Designing a nanobody against a halobacterial Pcc1-like subunit

A binder at this site has to satisfy several kinds of chemistry at once. The target, a Pcc1-like subunit of the KEOPS complex from Halobacteria, presents helices on which leucine and valine mingle with hydroxyl groups and charges. Beside them runs a glycine-containing loop with exposed backbone. The problem is to cover the nonpolar patches without leaving polar groups buried and unpaired.

Target sequence: MARAHDAVLSFSFEDERRARIVERSVRPEVGQIAGDRTTASLDREGETVTVTVSADDLVALRAGINTWSTLVSVGERADAVATGRY

Starting nanobody: QVQLQESGGGLVQAGGSLRLSCAASGTTSSIISIGWYRQAPGKERELVAGILSSGTIGYADSVKSRFTISRDNAKNTVYLQMNSLKPEDTAVYYCAAITRRNLGEHYWGQGTQVTVSS

Structure prediction before any mutation:
Amino acid sequence: MARAHDAVLSFSFEDERRARIVERSVRPEVGQIAGDRTTASLDREGETVTVTVSADDLVALRAGINTWSTLVSVGERADAVATGRY
Amino acid sequence: QVQLQESGGGLVQAGGSLRLSCAASGTTSSIISIGWYRQAPGKERELVAGILSSGTIGYADSVKSRFTISRDNAKNTVYLQMNSLKPEDTAVYYCAAITRRNLGEHYWGQGTQVTVSS
């Protein structure tokens, strides 16, 4: 499962509550969007959500970075009501 | 593999409303995120509202409480109800989707113009 390329995406939020909302919003896609040429893992520590994207080539790596950045951006703009925790 | 077709744009007076539609076709079951972006002249494209497959809905702060995104799964259509429109909402509005394939393939519609006049 070793891949030639990886990227670590760190997203810092104003507080731990916001980071938890984002984590819960995007975690269902971990393992669901990992393809033949990429994998992703998700971790949260305190106010920071970290997505590690690993890919076979740079085109796949860029796609993964763009995908996870977009997913996180939607989650960041959600409030507790939208994620089912009000 | 996914095609997106926007409709519903137009000219409207400030305070008015518009409803944008985005019809998705093709391999729509693979969509993990779908939503609306906008680009005003001289500005960068920005997220307006999005829906994740988890059910999470996010809105840009500038449109919160005025805009509502919704989905009709039977029609594979996503809507953006825009109320209390302001001149600063003037932009080309794009529907965009991300699919699971290859850790996300991004698809964009052609865009629909929304112009808000006073």

Numbering is sequential along each chain, rather than by an antibody scheme. All structures and binding effects described here come from computation, and none is a laboratory measurement.

At the start, the binder's CDR2 loop lies against target S25, P28, E29, L71, V74 and R77, while CDR3 reaches target Q32, T38, N66, T67 and T70. Each variant is made from, and compared with, the best design so far, called the parent sequence.

Variant 1. When T56S/G58L is applied, contact with the target is expected to weaken greatly. No reliable pose emerges, and the parent sequence stands. In CDR2, T56 both hydrogen-bonds to and packs against target S25, while G58 grazes target V74, R77 and A78. Serine gives up a methyl group, and leucine plausibly needs more room than the glycine position offers.

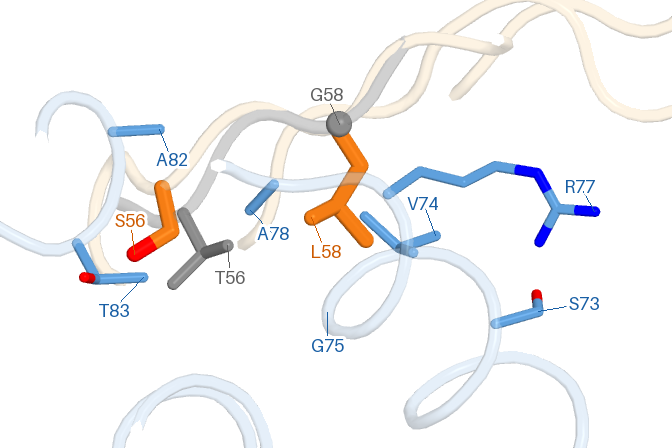
T56S/G58L laid onto the parent's pose near target V74, R77 and A78, with old side chains gray, new ones orange and target residues blue. Each close-up shows one of several predicted models, with close polar atoms joined by dashes; the text follows the consensus of the predictions, so the two can differ.

Variant 2. With T56S/I57T, the predicted hold on the target loosens. Again the pose is uncertain, and neither substitution is kept. I57, also in CDR2, only brushes target A78, so a smaller, polar threonine may matter more to the loop's own shape than to any direct contact. The shortened side chain at 56 could also contribute.

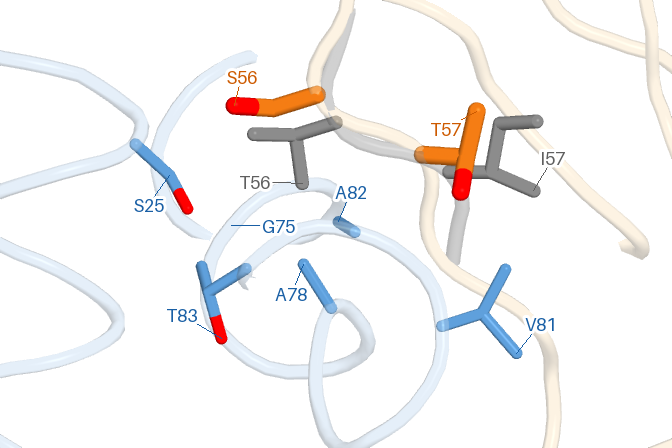
T56S/I57T near target S25 and A78.

Variant 3. Relative to the parent sequence, S53V/G58W is predicted to bind far worse. It has no dependable pose and is dropped. Valine lacks the hydroxyl with which CDR2's S53 hydrogen-bonds to target E29. Tryptophan probably adds crowding where G58 passes target V74 and R77.

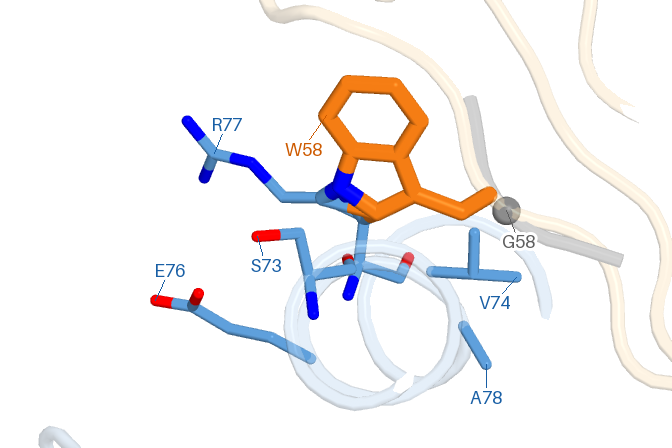
G58W beside target V74, R77 and A78.

Variant 4. For predicted binding, G50S/S53D is detrimental, and the parent sequence remains. S50 in CDR2 packs on target V74, which glycine only skimmed, and binder L103 gains target A63. However, D53 replaces the hydrogen bond to target E29 with a nearby like charge, and binder L52 and T56 lose, respectively, packing and a hydrogen bond at target S25. Repulsion between the carboxylates is a likely cause.

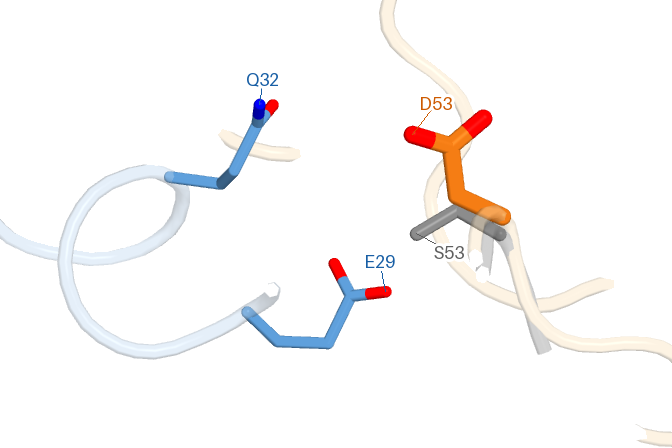
S53D near target E29 and Q32.

Variant 5. When R100Y/G104F is applied, contact with the target is predicted to strengthen, and this becomes the parent sequence. Both positions lie in CDR3. R100 rested on target Q32, whereas Y100 packs on target I33, G35 and T38 and hydrogen-bonds to the backbone of G35 and T38. G104 hardly reached target A63 and T67; F104 packs against both, and against target I33, T38 and G64. The phenyl ring appears to fill a hollow lined by small and nonpolar groups. CDR2's contacts also shift, and neither substitution can take sole credit.

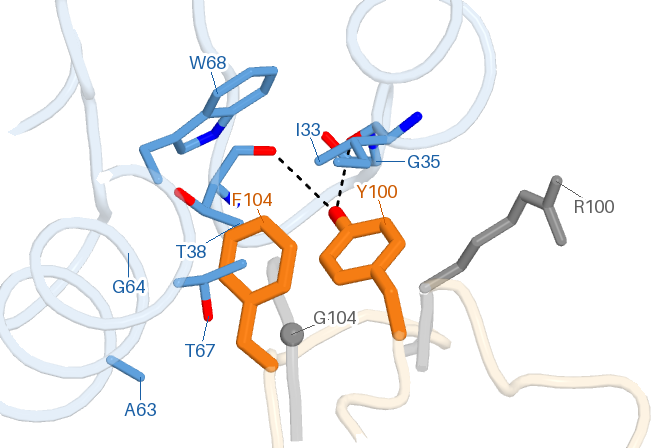
R100Y/G104F among target I33, G35, T38, A63, G64 and T67.

Variant 6. With I57T/Y100R, the modelled hold loosens sharply. No convincing pose is found, so the parent sequence is unchanged. Restoring arginine removes the tyrosine that lay along target I33, G35 and T38. Yet I57T, at a position only lightly touching the target around A78, also appeared in variant 2, so the loss cannot be assigned to position 100.

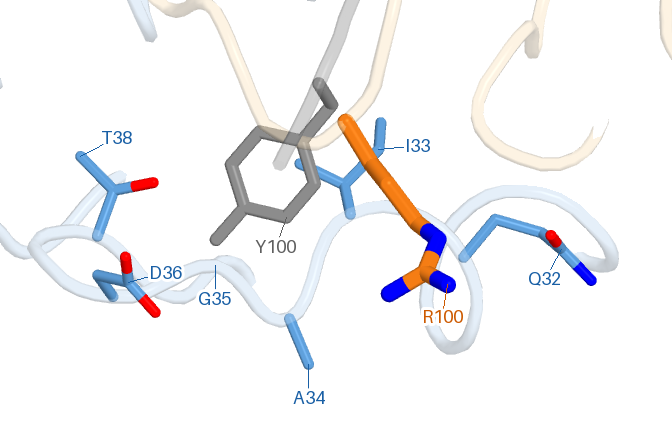
Y100R beside target I33, G35, D36 and T38.

Variant 7. Relative to the parent sequence, S54G/L103F is predicted to bind better, and both substitutions are carried forward. In CDR2, G54 retains a backbone hydrogen bond to target E29 but gives up serine's side-chain bond to it and the packing on target P28. In CDR3, L103 packed on target A60, while F103 only grazes target T38. These contacts do not explain the gain. Glycine may let the CDR2 turn adopt a more comfortable backbone shape.

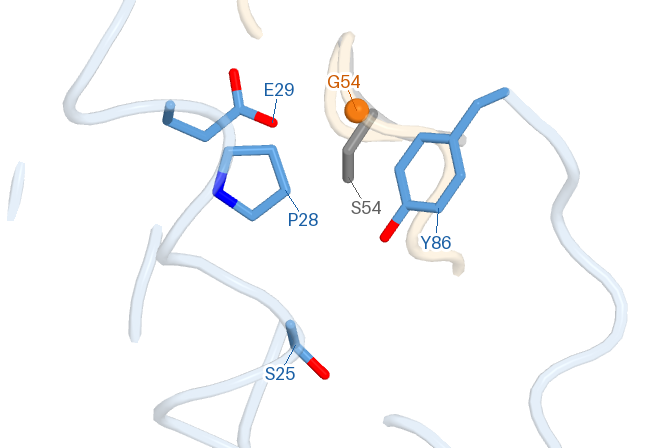
S54G near target S25, P28 and E29.

Variant 8. For predicted binding, L52Y/G58Y is strongly detrimental. The variant cannot be placed with confidence and is discarded. CDR2's L52 nestles against target E29, L71 and V74, a fit that a longer, rigid tyrosine may be unable to copy. Y58 once more puts bulk where glycine lies close to target V74 and R77.

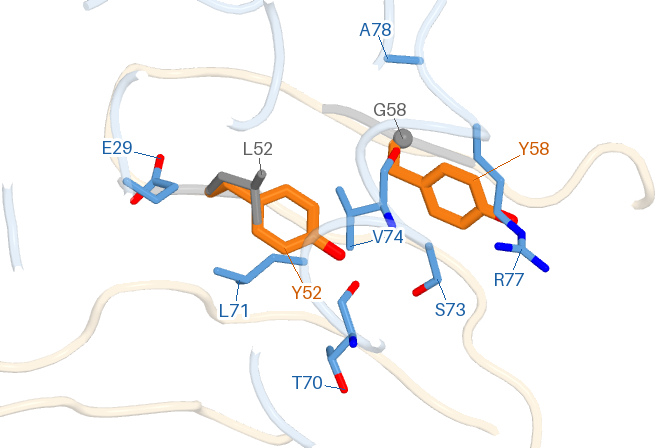
L52Y/G58Y laid onto the parent's pose near target E29, L71, V74 and R77.

Variant 9. When G55S/Y100I is applied, contact with the target is expected to weaken, so the parent sequence stays. Position 55 in CDR2 makes no lasting contact as either residue. Y100, which in this parent packs on target I33 and hydrogen-bonds to the backbone of I33 and T38, gives way to an isoleucine that merely packs on target G35. Binder N102 gains a backbone bond to target D36, and F103 reaches target V59 and A60, but these apparently do not make up for losing a hydrogen-bonding side chain.

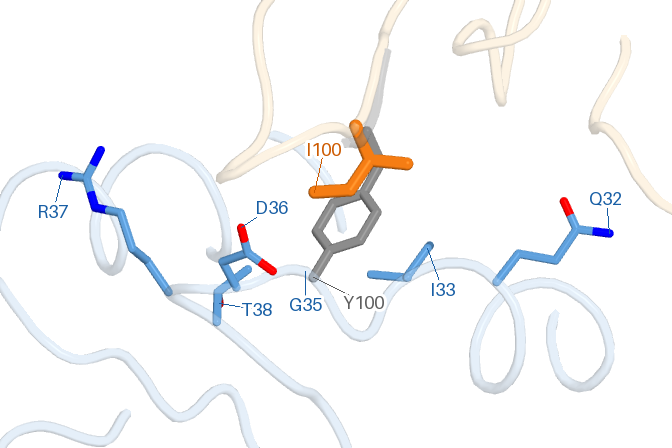
Y100I near target I33, G35 and T38.

Variant 10. With L52Y/I57L, the computed hold becomes much looser. There is no trustworthy pose, and the pair is set aside. Tyrosine again replaces the leucine seated on target L71 and V74. I57L keeps nonpolar character near target R77 and A78 but moves the side chain's branch point. The recurrence of L52Y casts suspicion on it without clearing I57L.

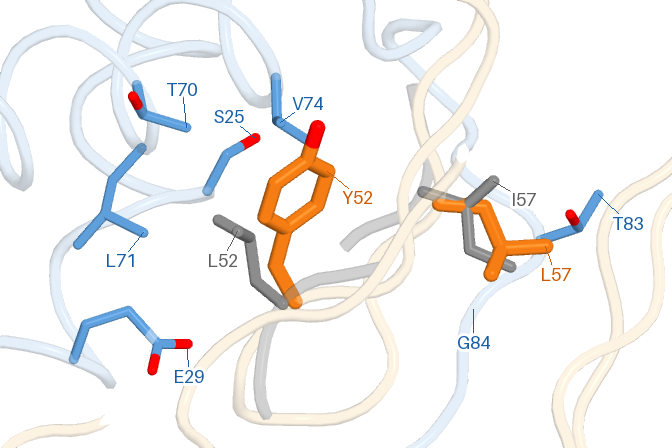
L52Y/I57L laid onto the parent's pose near target S25, E29, L71 and V74.

Variant 11. Relative to the parent sequence, Y100R/R101K is predicted to bind better, and it becomes the new parent. Like tyrosine, R100 packs on target I33, but its hydrogen bonds go to the backbone of target E29 and G31, and it adds a salt bridge to target D36. A guanidinium group suits a site offering both carbonyl oxygens and a carboxylate. K101 brushes target I33 and D36, where R101 had no steady contact. Binder I32 in CDR1 gains target E29 and L71, while L52 and G54 let go of E29. Y100R also appeared in variant 6, so its accompanying substitution or the changed parent evidently matters.

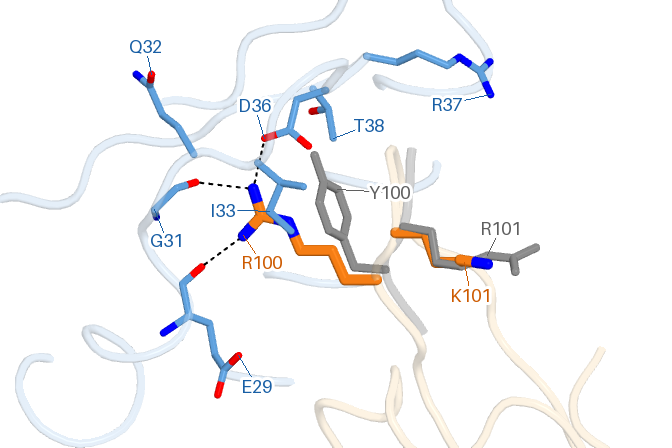
Y100R/R101K near target E29, G31, I33 and D36.

Variant 12. For predicted binding, T56M/F104L is highly detrimental, and it is not retained. M56 packs on target S25, A78 and T83 but loses threonine's hydrogen bond to S25. L104 keeps target A63 and T67 and picks up I33, yet no longer covers T38 and G64. Binder I32 also leaves target E29 and L71. The lost hydroxyl, a less complete filling of the hollow, or both may be responsible.

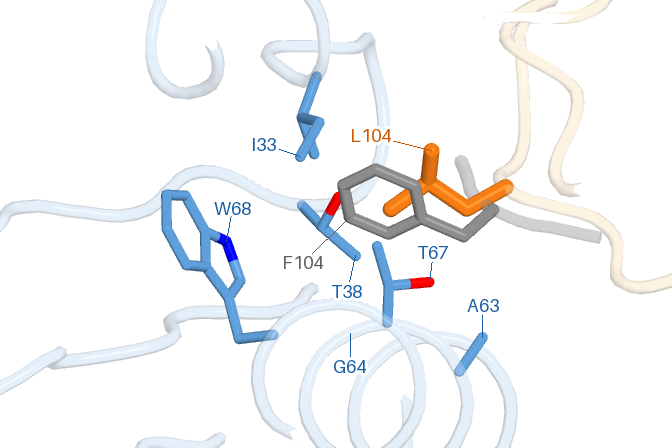
F104L among target I33, T38, A63, G64 and T67.

Variant 13. When F103L/H106R is applied, contact with the target is predicted to weaken markedly, leaving the parent sequence in place. F103 now packs on target R37 and A60, and leucine preserves both contacts. The more visible change is at CDR3's H106, which packs on target N66 and hydrogen-bonds to T67; arginine instead bonds to target T70. Binder I98 also loses target T67. The compact imidazole probably fits this polar stretch of helix better.

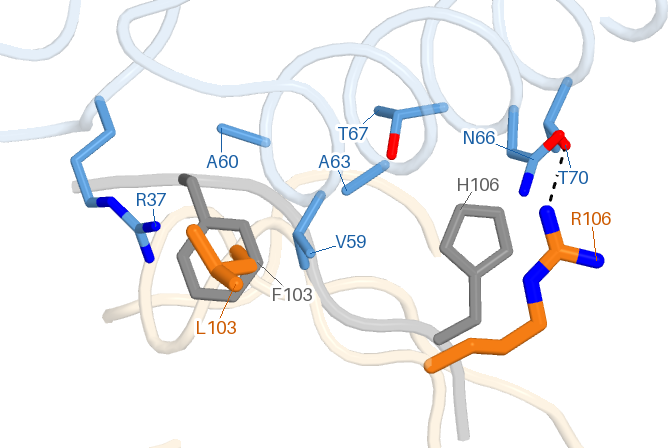
F103L/H106R near target R37, A60, N66, T67 and T70.

Variant 14. With F104G/H106D, the predicted hold loosens greatly, and the variant is dropped. G104 makes a backbone hydrogen bond to target T67 but cannot replace the ring's packing on target T38, A63, G64 and T67. D106 finds no steady partner where histidine met target N66 and T67. The pair thus strips much of CDR3's contact with this helix, a likely reason for the loss.

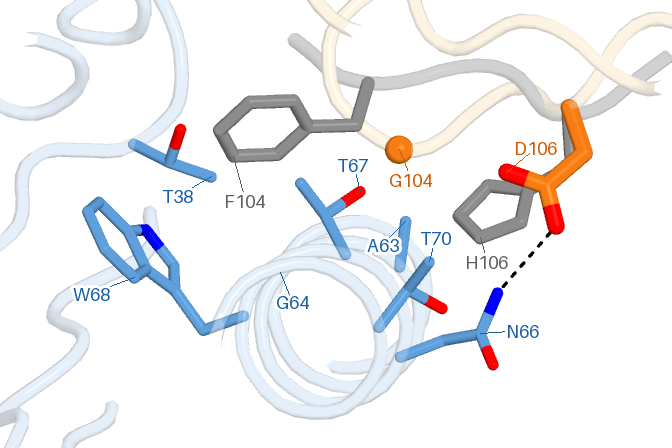
F104G/H106D near target T38, A63, G64, N66 and T67.

Variant 15. Relative to the parent sequence, L52K/R100K is predicted to bind much worse. Its pose is unresolved, and the parent stands. K52 would bring a charge to the largely nonpolar seat that leucine occupies on target S25, L71 and V74. K100 keeps a positive charge but may not bridge target D36 and the backbone of E29 and G31 as arginine does.

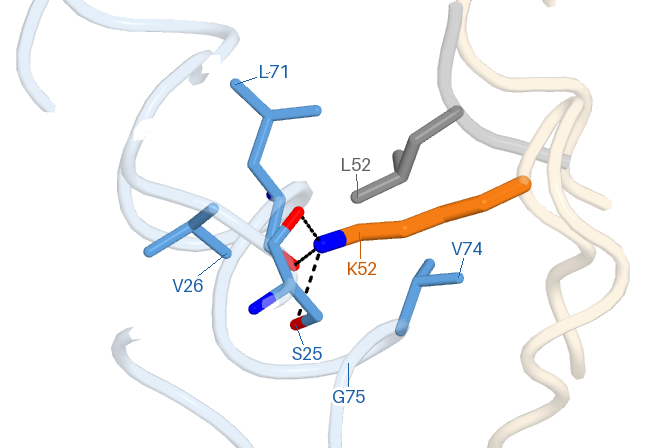
L52K near target S25, L71 and V74.

Variant 16. For predicted binding, I57Q/G58L is severely detrimental. It yields no reliable pose and is not kept. Glutamine makes position 57 polar near target A78, while leucine again enlarges position 58 beside target V74 and R77. Both original residues touch the target only lightly, so disturbed loop shape or crowding is a more plausible cause than lost contacts.

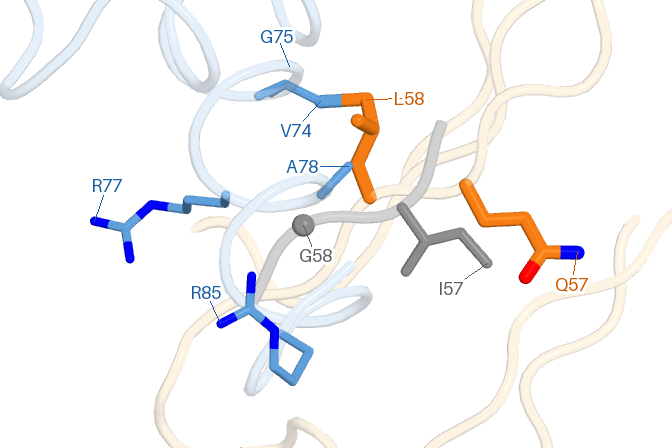
I57Q/G58L near target V74, R77 and A78.

The best design overall is variant 11, which has a confidently modelled interface and is predicted to bind far better than the start. It carries S54G/R101K/L103F/G104F, with position 100 back at its original arginine.

Final nanobody: QVQLQESGGGLVQAGGSLRLSCAASGTTSSIISIGWYRQAPGKERELVAGILSGGTIGYADSVKSRFTISRDNAKNTVYLQMNSLKPEDTAVYYCAAITRKNFFEHYWGQGTQVTVSS

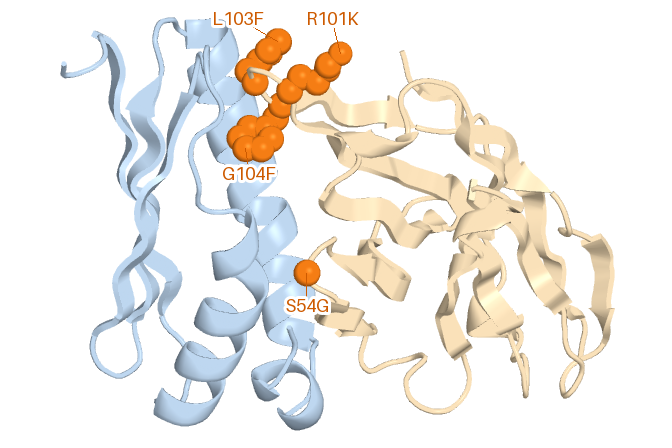
The final complex, with the target pale blue, the binder pale orange and side chains that differ from the start as orange spheres.

Substitutions were always tested in pairs, so preferences at single positions remain inferences. In CDR3, the predictions favor an aromatic ring at 104 over target T38, A63, G64 and T67, and histidine at 106 against target N66 and T67. Position 100 appears to need a long side chain that hydrogen-bonds to the target's backbone, with arginine also pairing with target D36. Binder I98 packs on target T67 and T70, while N102 and F103 engage target R37.

Across the rest of the interface, the predictions favor aliphatic side chains at binder positions 32, 47 and 52 to cover target L71 and V74, and small hydroxyl-bearing residues, S53 and T56, for target E29 and S25. The backbone of binder Y59 bonds to that of target R77, and glycine is accommodated at 54. They argue against bulk at 58, tyrosine or lysine at 52, a negative charge facing target E29, and replacement of I57, even though that residue scarcely meets the target.